# Side-chain swaps in a nanobody against a Sphaerochaeta regulatory protein

The nanobody covered a helical surface of the putative L-lactate dehydrogenase operon regulatory protein from Sphaerochaeta, where charged side chains surrounded tyrosines and small hydrophobic residues. All structures, and all gains and losses in binding reported here, were computational estimates rather than measurements.

Target sequence: MSILIPWGECVTAVQPMRVVKSQKVSAQVYEQLLAQIRNNTWPAGAKLPSENELRLQMGVSRISIREAMQKLTALGIVETRQGEGSFVKKVTSDSYRDMLFPMFMINKNSLQEILEYRLVMEVGIARIAAMKVTPAELAEMEAIVQRMENTDADVHSFAADDTLFHMAVAKATKNTMLINVCLFVQDLLSQSMESIVEHLGMRDGRYYHRLILEEMKKGNGEGAARAMHEHVAVTVDRVAELSEL

Starting nanobody: QVQLVESGGGLVQAGDSLRLACAASGITISKYVMGWFRQAPGKEREYIARILRSTGIPYYADSVKGRYTISRDNAKNTAYLQMNSLKPEDTANYYCAAKREAVPVPEFSDADYWGQGTQVTVSS

Co-folded model of the target and the binder:
Amino acid sequence: MSILIPWGECVTAVQPMRVVKSQKVSAQVYEQLLAQIRNNTWPAGAKLPSENELRLQMGVSRISIREAMQKLTALGIVETRQGEGSFVKKVTSDSYRDMLFPMFMINKNSLQEILEYRLVMEVGIARIAAMKVTPAELAEMEAIVQRMENTDADVHSFAADDTLFHMAVAKATKNTMLINVCLFVQDLLSQSMESIVEHLGMRDGRYYHRLILEEMKKGNGEGAARAMHEHVAVTVDRVAELSEL
Amino acid sequence: QVQLVESGGGLVQAGDSLRLACAASGITISKYVMGWFRQAPGKEREYIARILRSTGIPYYADSVKGRYTISRDNAKNTAYLQMNSLKPEDTANYYCAAKREAVPVPEFSDADYWGQGTQVTVSS
Repeated sequence: MSILIPWGECVTAVQPMRVVKSQKVSAQVYEQLLAQIRNNTWPAGAKLPSENELRLQMGVSRISIREAMQKLTALGIVETRQGEGSFVKKVTSDSYRDMLFPMFMINKNSLQEILEYRLVMEVGIARIAAMKVTPAELAEMEAIVQRMENTDADVHSFAADDTLFHMAVAKATKNTMLINVCLFVQDLLSQSMESIVEHLGMRDGRYYHRLILEEMKKGNGEGAARAMHEHVAVTVDRVAELSEL
Repeated sequence: QVQLVESGGGLVQAGDSLRLACAASGITISKYVMGWFRQAPGKEREYIARILRSTGIPYYADSVKGRYTISRDNAKNTAYLQMNSLKPEDTANYYCAAKREAVPVPEFSDADYWGQGTQVTVSS
């Protein structure tokens, strides 16, 4: 070392930005556990190895295992049953709700925005559903529509049957993604649906649910889509007028 | 005091186009579902089209879908029906209708206000 300059300066090393270290051990644990679940080595309902077994197999600290497990649990991928261990969760509407609900609580979408989202999604759902619906599924829908057509239904029962009908249509698509997202959106609407029925009455629902069902009985995807579009659009239009009052 | 006045009817040849207008007074059409019906001699009044008030989304009867277009001009307080590719079967008296609420077609057929009608005759 030339003594002249470097030693005597105590010059600050120019380190404008430090290279970020590679992934944390707990993140690597998380990715490996997720891979086992994704590739179905651990299918829905399967019991995961204990924390101690994972610690030994992966050669990492117990803290790293716990952090990875806590992340999987918070994302609704795994559930821990006290005294029984940890299990892979089945993806359901509750899984979608738990993942998305905090974001909706912060942003609080208006009823109008939720209904407009439905207008896009449920039209396509009806089109697909009409092409795939079975006689058993049509019988279920018929039972729901008949309950709604009975003039003695109260607001609560009518709103519940509205939800059941739209869910029955989504289930007829046989598309797990469409079904689970539809369940989540219906859950967002559930508190507002009784208010909608109370203010708008039951007439529109009775008419449109029957119309949609009759198009589905014919296997008419475009007819079912048109009927659903009109159903939701009329509701959007009427709700918009209530907001102005 | 509410009036809906249709205009633009007449005699045309098959394949021609025609534009009907419905000028409203006594109401603000932006607050109403505006629509059109027609009635051929000896037949029941037939729903043709309507346009929703808030969303502006148009709907059409199957008999005219793809040939007719409903629209409105809120500044002129006027609704329109553009009719293309006219057929002799389209010969009818055409009525403008207004209803305060967005409703299913059966309830729209019992509209709050009706025009007097304008005759459209399509010769072969």

Residues were numbered sequentially along each chain, without an antibody numbering scheme. In the starting model, the binder's CDR2 loop lay along the target from His229 to Glu241, while CDR3 reached target Arg203, Asp204, Tyr207, Tyr208, Asp237, Arg238 and Glu241. Each variant carried one swap in the binder and was compared with the working design, the best one up to that point.

1. Swapping alanine 102 to methionine appeared to leave predicted affinity much lower. The CDR3 alanine had rested against target Asp237, and the variant could not be placed reliably on the target. The long methionine side chain probably needed more room than this close approach allowed.

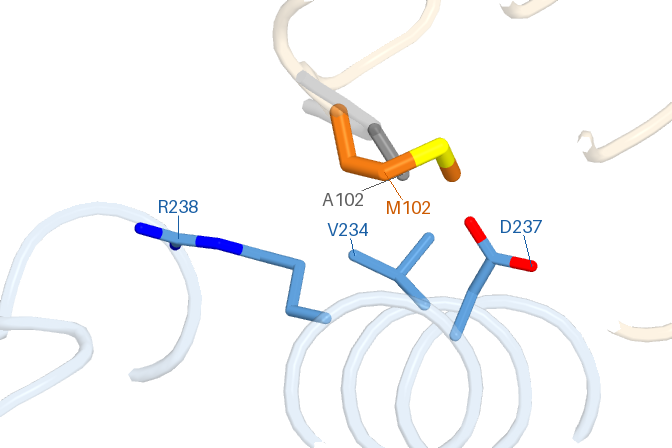
Alanine 102 to methionine beside target Val234, Asp237 and Arg238, with the old side chain gray, the new one orange and target residues blue. The close-ups each come from a single predicted structure, whose polar contacts are dashed; the description keeps to bonds found in a majority of the models.

2. Introduced into CDR2, leucine 52 to phenylalanine was a setback for predicted binding. The leucine had lain against target Ala233 and Asp237, whereas the variant gave no dependable binding geometry. A rigid aromatic ring may have fitted this part of the helix less well.

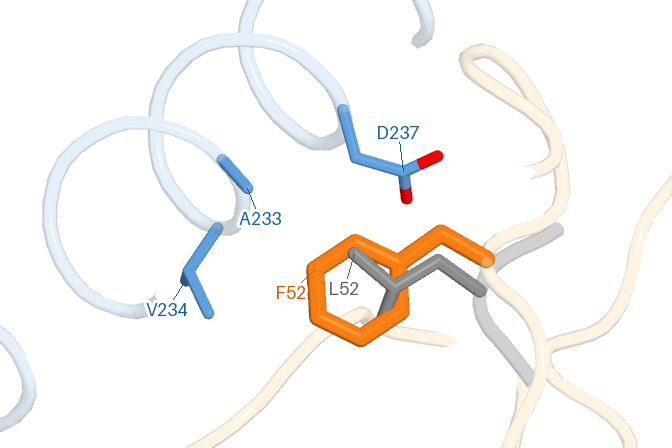
Leucine 52 to phenylalanine near target Ala233, Val234 and Asp237.

3. The glutamate 101 to glycine variant, set against the working design, was predicted to be a far weaker binder. The CDR3 glutamate had formed a salt bridge with target Arg238, and the variant's placement was uncertain. Glycine removed the charge and allowed more backbone freedom, either of which could have unsettled the loop.

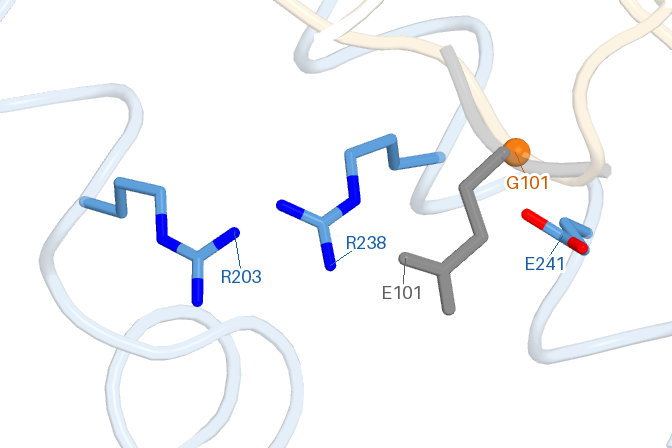
Glutamate 101 to glycine near target Arg203, Arg238 and Glu241.

4. With proline 104 swapped to threonine, the complex was predicted to hold together much less tightly. This CDR3 proline had nestled against target Asp204, Tyr207 and Tyr208, and no trustworthy arrangement emerged without it. Proline both restrains a loop and stacks well on aromatic rings, and threonine presumably did neither as well.

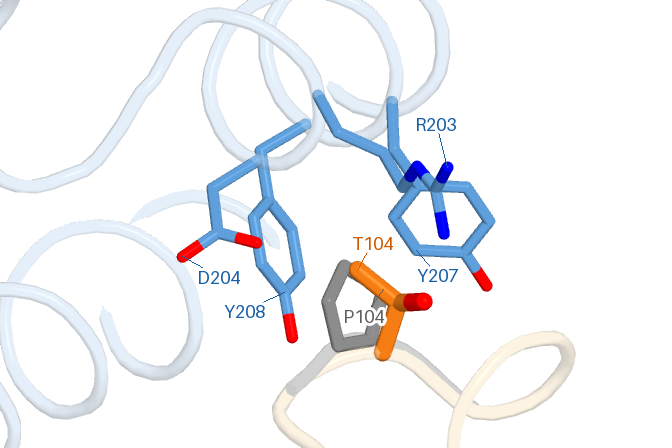
Proline 104 to threonine among target Arg203, Asp204, Tyr207 and Tyr208.

5. Threonine 55 to glutamate was judged a loss for predicted binding. The CDR2 threonine had made a backbone hydrogen bond with target Asp237, while the variant's position on the target remained unresolved. Repulsion between the new carboxylate and that aspartate was a plausible cause.

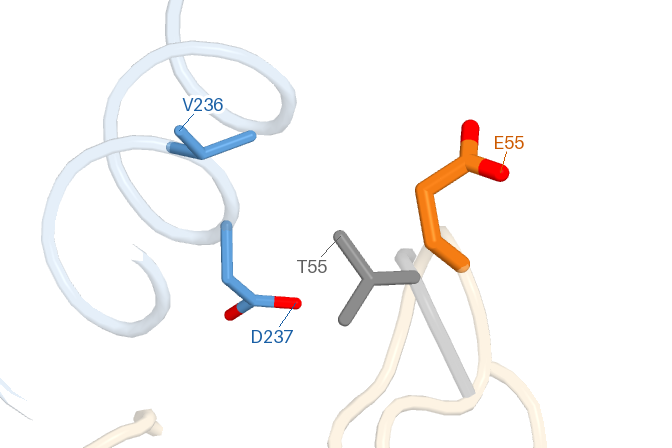
Threonine 55 to glutamate beside target Val236 and Asp237.

6. For binding to the target, alanine 102 to isoleucine was computed to be strongly unfavorable. The alanine's contact with target Asp237 again gave way to an unreliable model. As both a flexible and a branched replacement had fared badly, limited space seemed the likeliest explanation. The starting nanobody remained the working design.

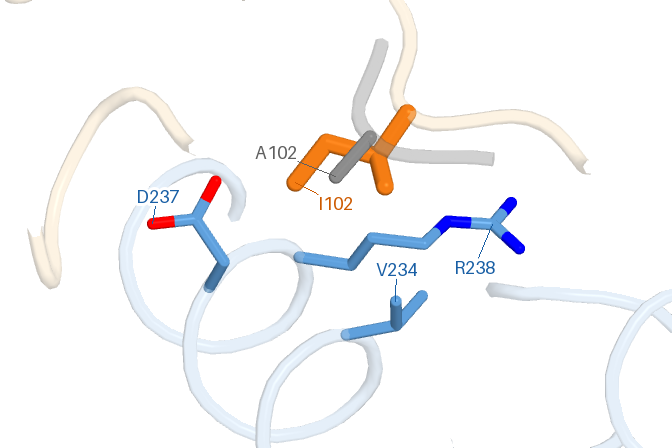
Alanine 102 to isoleucine beside target Val234, Asp237 and Arg238.

7. Swapping tyrosine 59 to phenylalanine appeared to leave predicted affinity higher. The CDR2 tyrosine had hydrogen-bonded to target His229 and leaned on His229 and Glu230. Phenylalanine gave up the hydrogen bond, kept the other contacts and also reached target Ala233, while binder Ile57 lost touch with His229. The hydroxyl thus seemed dispensable, and a wholly nonpolar side chain may have settled better against the helix. This variant became the working design.

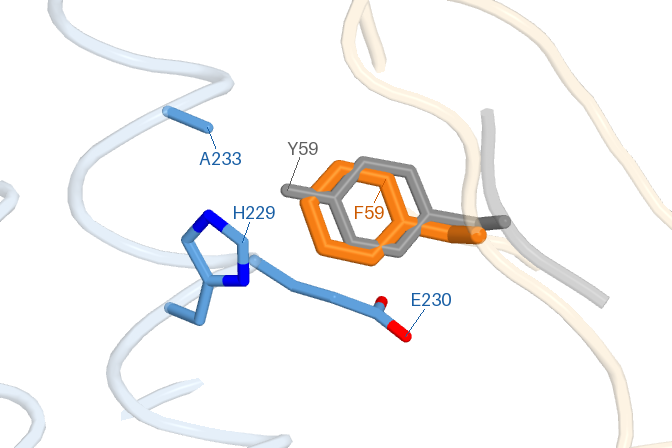
Tyrosine 59 to phenylalanine against target His229, Glu230 and Ala233.

8. Introduced at the same position, phenylalanine 59 to leucine was a further improvement for predicted binding. Of the ring's target partners, His229, Glu230 and Ala233, leucine retained only Glu230. Elsewhere, binder Thr55 gained close contact and hydrogen bonding with target Asp237. Binder Arg53 lost its contact and salt bridge with that aspartate, and binder Ala102 parted from target Val234. The local contacts did not explain the gain, but the smaller side chain may have let CDR2 sit differently. Leu59 was carried forward into the working design.

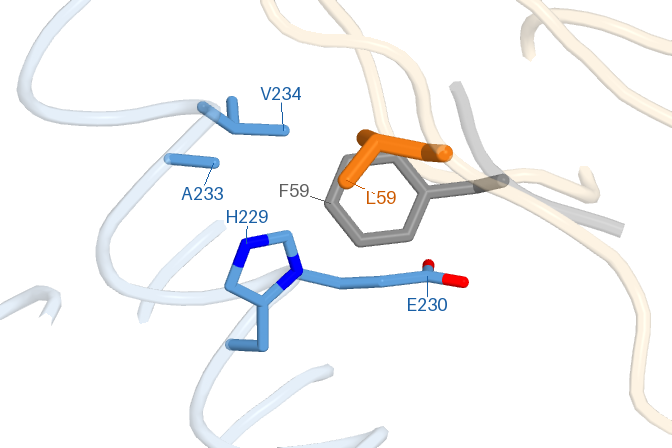
Phenylalanine 59 to leucine near target His229, Glu230, Ala233 and Val234.

9. The leucine 52 to phenylalanine variant, now set against the Leu59 working design, was predicted to be a far weaker binder. This time a bound arrangement was obtained, in which the ring kept leucine's contacts with target Ala233 and Asp237 and added Val234. The added contact did not account for the decline, although a poor fit of the ring would have agreed with the earlier result.

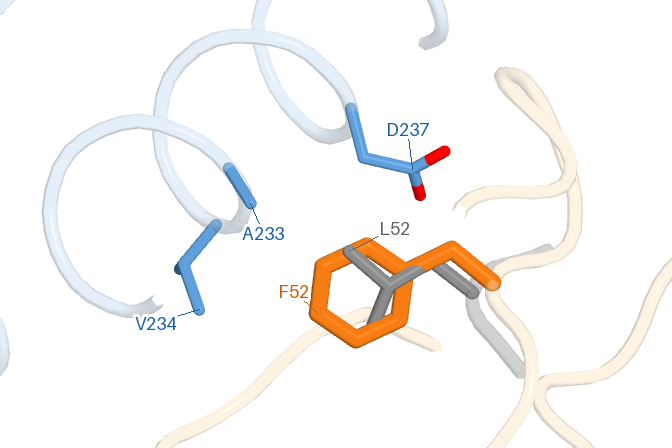
Leucine 52 to phenylalanine in the Leu59 design, near target Ala233, Val234 and Asp237.

10. The complex carrying leucine 52 to asparagine was predicted to be much less tight than that of the working design. Leucine had covered target Ala233 and Asp237, but the variant could not be positioned with any certainty. Asparagine is similar in size yet polar, which suggested that this site needed a hydrophobic surface.

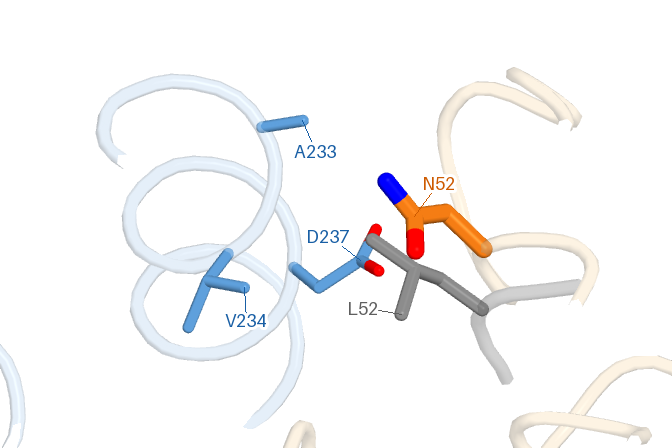
Leucine 52 to asparagine near target Ala233, Val234 and Asp237.

11. Leucine 59 to arginine was judged a large loss for predicted binding. Leucine had rested on target Glu230, and although arginine could in principle pair with that glutamate, no credible bound model resulted. Binder Arg50 already formed a salt bridge with Glu230, and target Arg226 lay nearby, so another long, positive side chain may have been hard to accommodate.

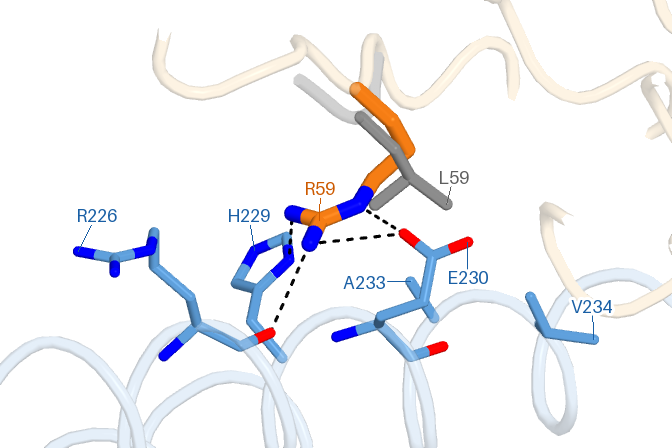
Leucine 59 to arginine near target Arg226, His229, Glu230, Ala233 and Val234.

12. At the interface, leucine 52 to isoleucine was computed to be strongly unfavorable. Isoleucine still met target Asp237 but no longer Ala233. Binder Thr55 lost its contact with target Val236 and its hydrogen bonding to Asp237, while that aspartate gained a contact and salt bridge with binder Arg53 and a hydrogen bond with binder Ser54. Branching closer to the backbone apparently shifted the loop, so leucine's shape seemed to matter as well as its hydrophobicity.

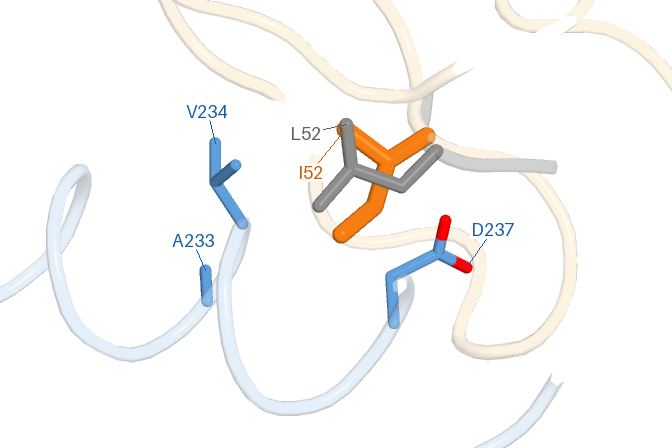
Leucine 52 to isoleucine near target Ala233, Val234 and Asp237.

13. Swapping arginine 53 to glycine appeared to leave predicted affinity much lower. The CDR2 arginine had lain against target Glu241 and formed a salt bridge with it, and the variant had no well-defined place on the target. Removing a positive charge from this acidic stretch probably contributed, as might the added flexibility of glycine.

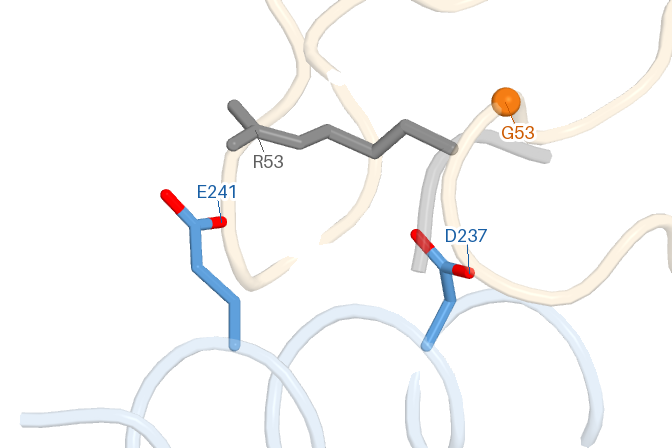
Arginine 53 to glycine, with the variant laid onto the earlier design's pose, near target Asp237 and Glu241.

14. Introduced into the working design, threonine 55 to serine was a setback for predicted binding. Serine preserved the hydrogen bonding to target Asp237 but lost threonine's close fit against Val236 and Asp237. The two residues differ only by a methyl group, which therefore seemed to supply useful packing.

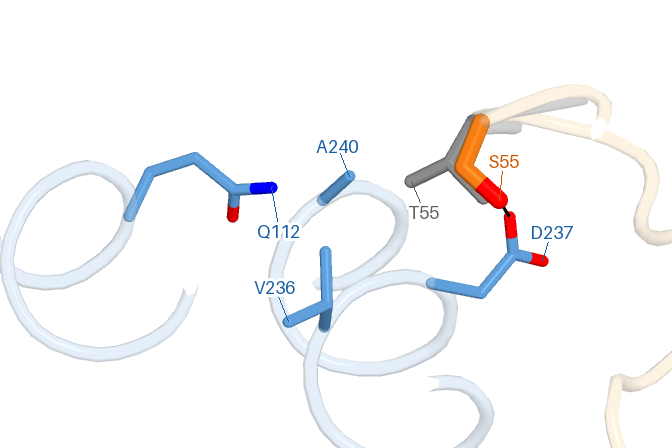
Threonine 55 to serine near target Gln112, Val236, Asp237 and Ala240.

15. The leucine 59 to alanine variant, set against the working design, was predicted to be a far weaker binder. Alanine only grazed target Glu230, on which leucine had rested. Hydrogen bonds from binder Arg50 to target Tyr208 and from binder Thr55 to target Asp237 also disappeared, as did the packing of binder framework residue Asp62 against target Arg226. Position 59 apparently needed enough nonpolar bulk to support the surrounding interface.

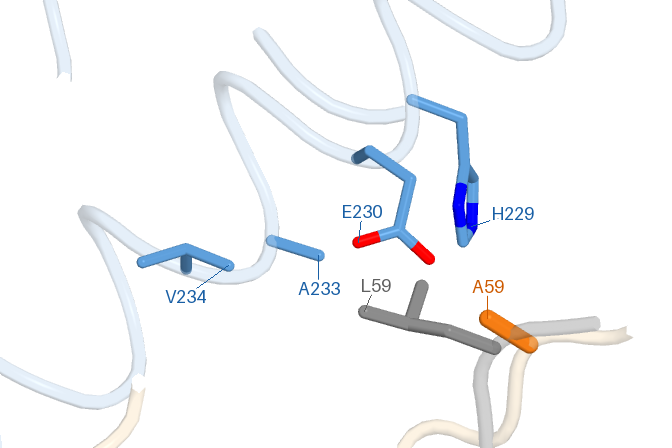
Leucine 59 to alanine near target His229, Glu230, Ala233 and Val234.

16. With proline 106 swapped to methionine, the complex was predicted to hold together less tightly. The CDR3 proline had sat against target Tyr207, which methionine scarcely reached, although binder Leu52 gained a contact with target Val234. A compact, rigid ring probably suited the tyrosine better than a flexible chain did. The swap was not kept.

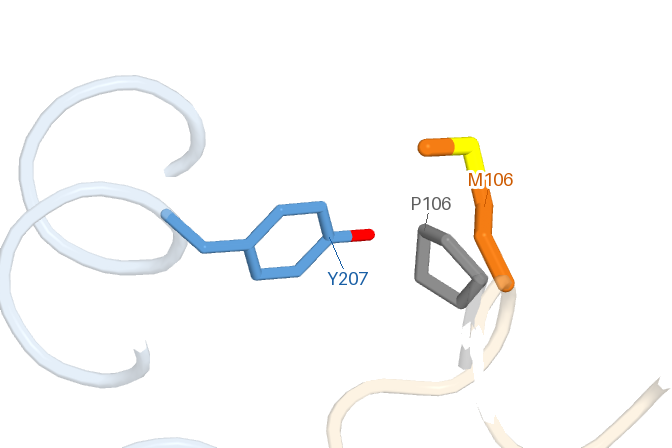
Proline 106 to methionine beside target Tyr207.

The best design overall was variant 8, which differed from the start only by tyrosine 59 to leucine, reached by way of phenylalanine. It was predicted to bind far better than the starting nanobody, and its interface was modelled with confidence.

Final nanobody: QVQLVESGGGLVQAGDSLRLACAASGITISKYVMGWFRQAPGKEREYIARILRSTGIPLYADSVKGRYTISRDNAKNTAYLQMNSLKPEDTANYYCAAKREAVPVPEFSDADYWGQGTQVTVSS

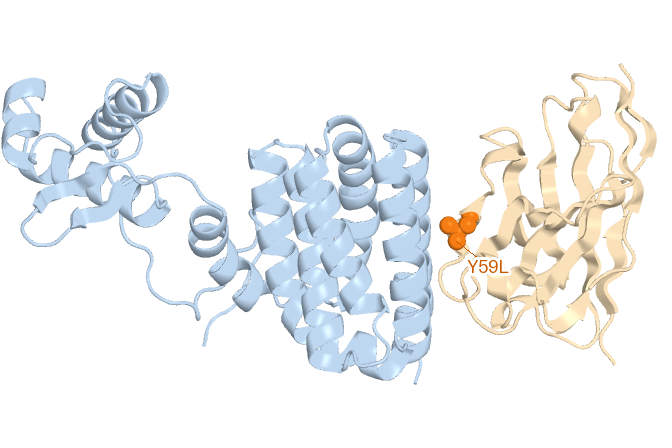
The whole final complex, with the target pale blue, the binder pale orange and the side chain that differs from the start as orange spheres.

Against this target, the predictions favored a medium-sized nonpolar side chain at binder position 59, next to target Glu230. Leucine did better than the aromatic residues, whereas alanine and arginine did poorly. Around target Asp237, they favored leucine at binder position 52, also covering Ala233; threonine at 55, combining hydrogen bonds with packing against Val236; and a small alanine at 102. In CDR3, they favored prolines at 104 and 106 against target Tyr207, the former also meeting Asp204 and Tyr208.

Charge pairing completed the modelled interface, with binder Arg53 opposite target Glu241. Binder Arg50, Asp62 and Glu107 paired with target Glu230, Arg226 and Arg203, respectively, but were never varied. Binder Glu101 was preferred to glycine in the starting design, although its salt bridge was not among the final contacts. The predictions argued against bulk at 102, aromatic, polar or differently branched replacements at 52, glutamate or serine at 55, glycine at 53 or 101, and giving up either proline.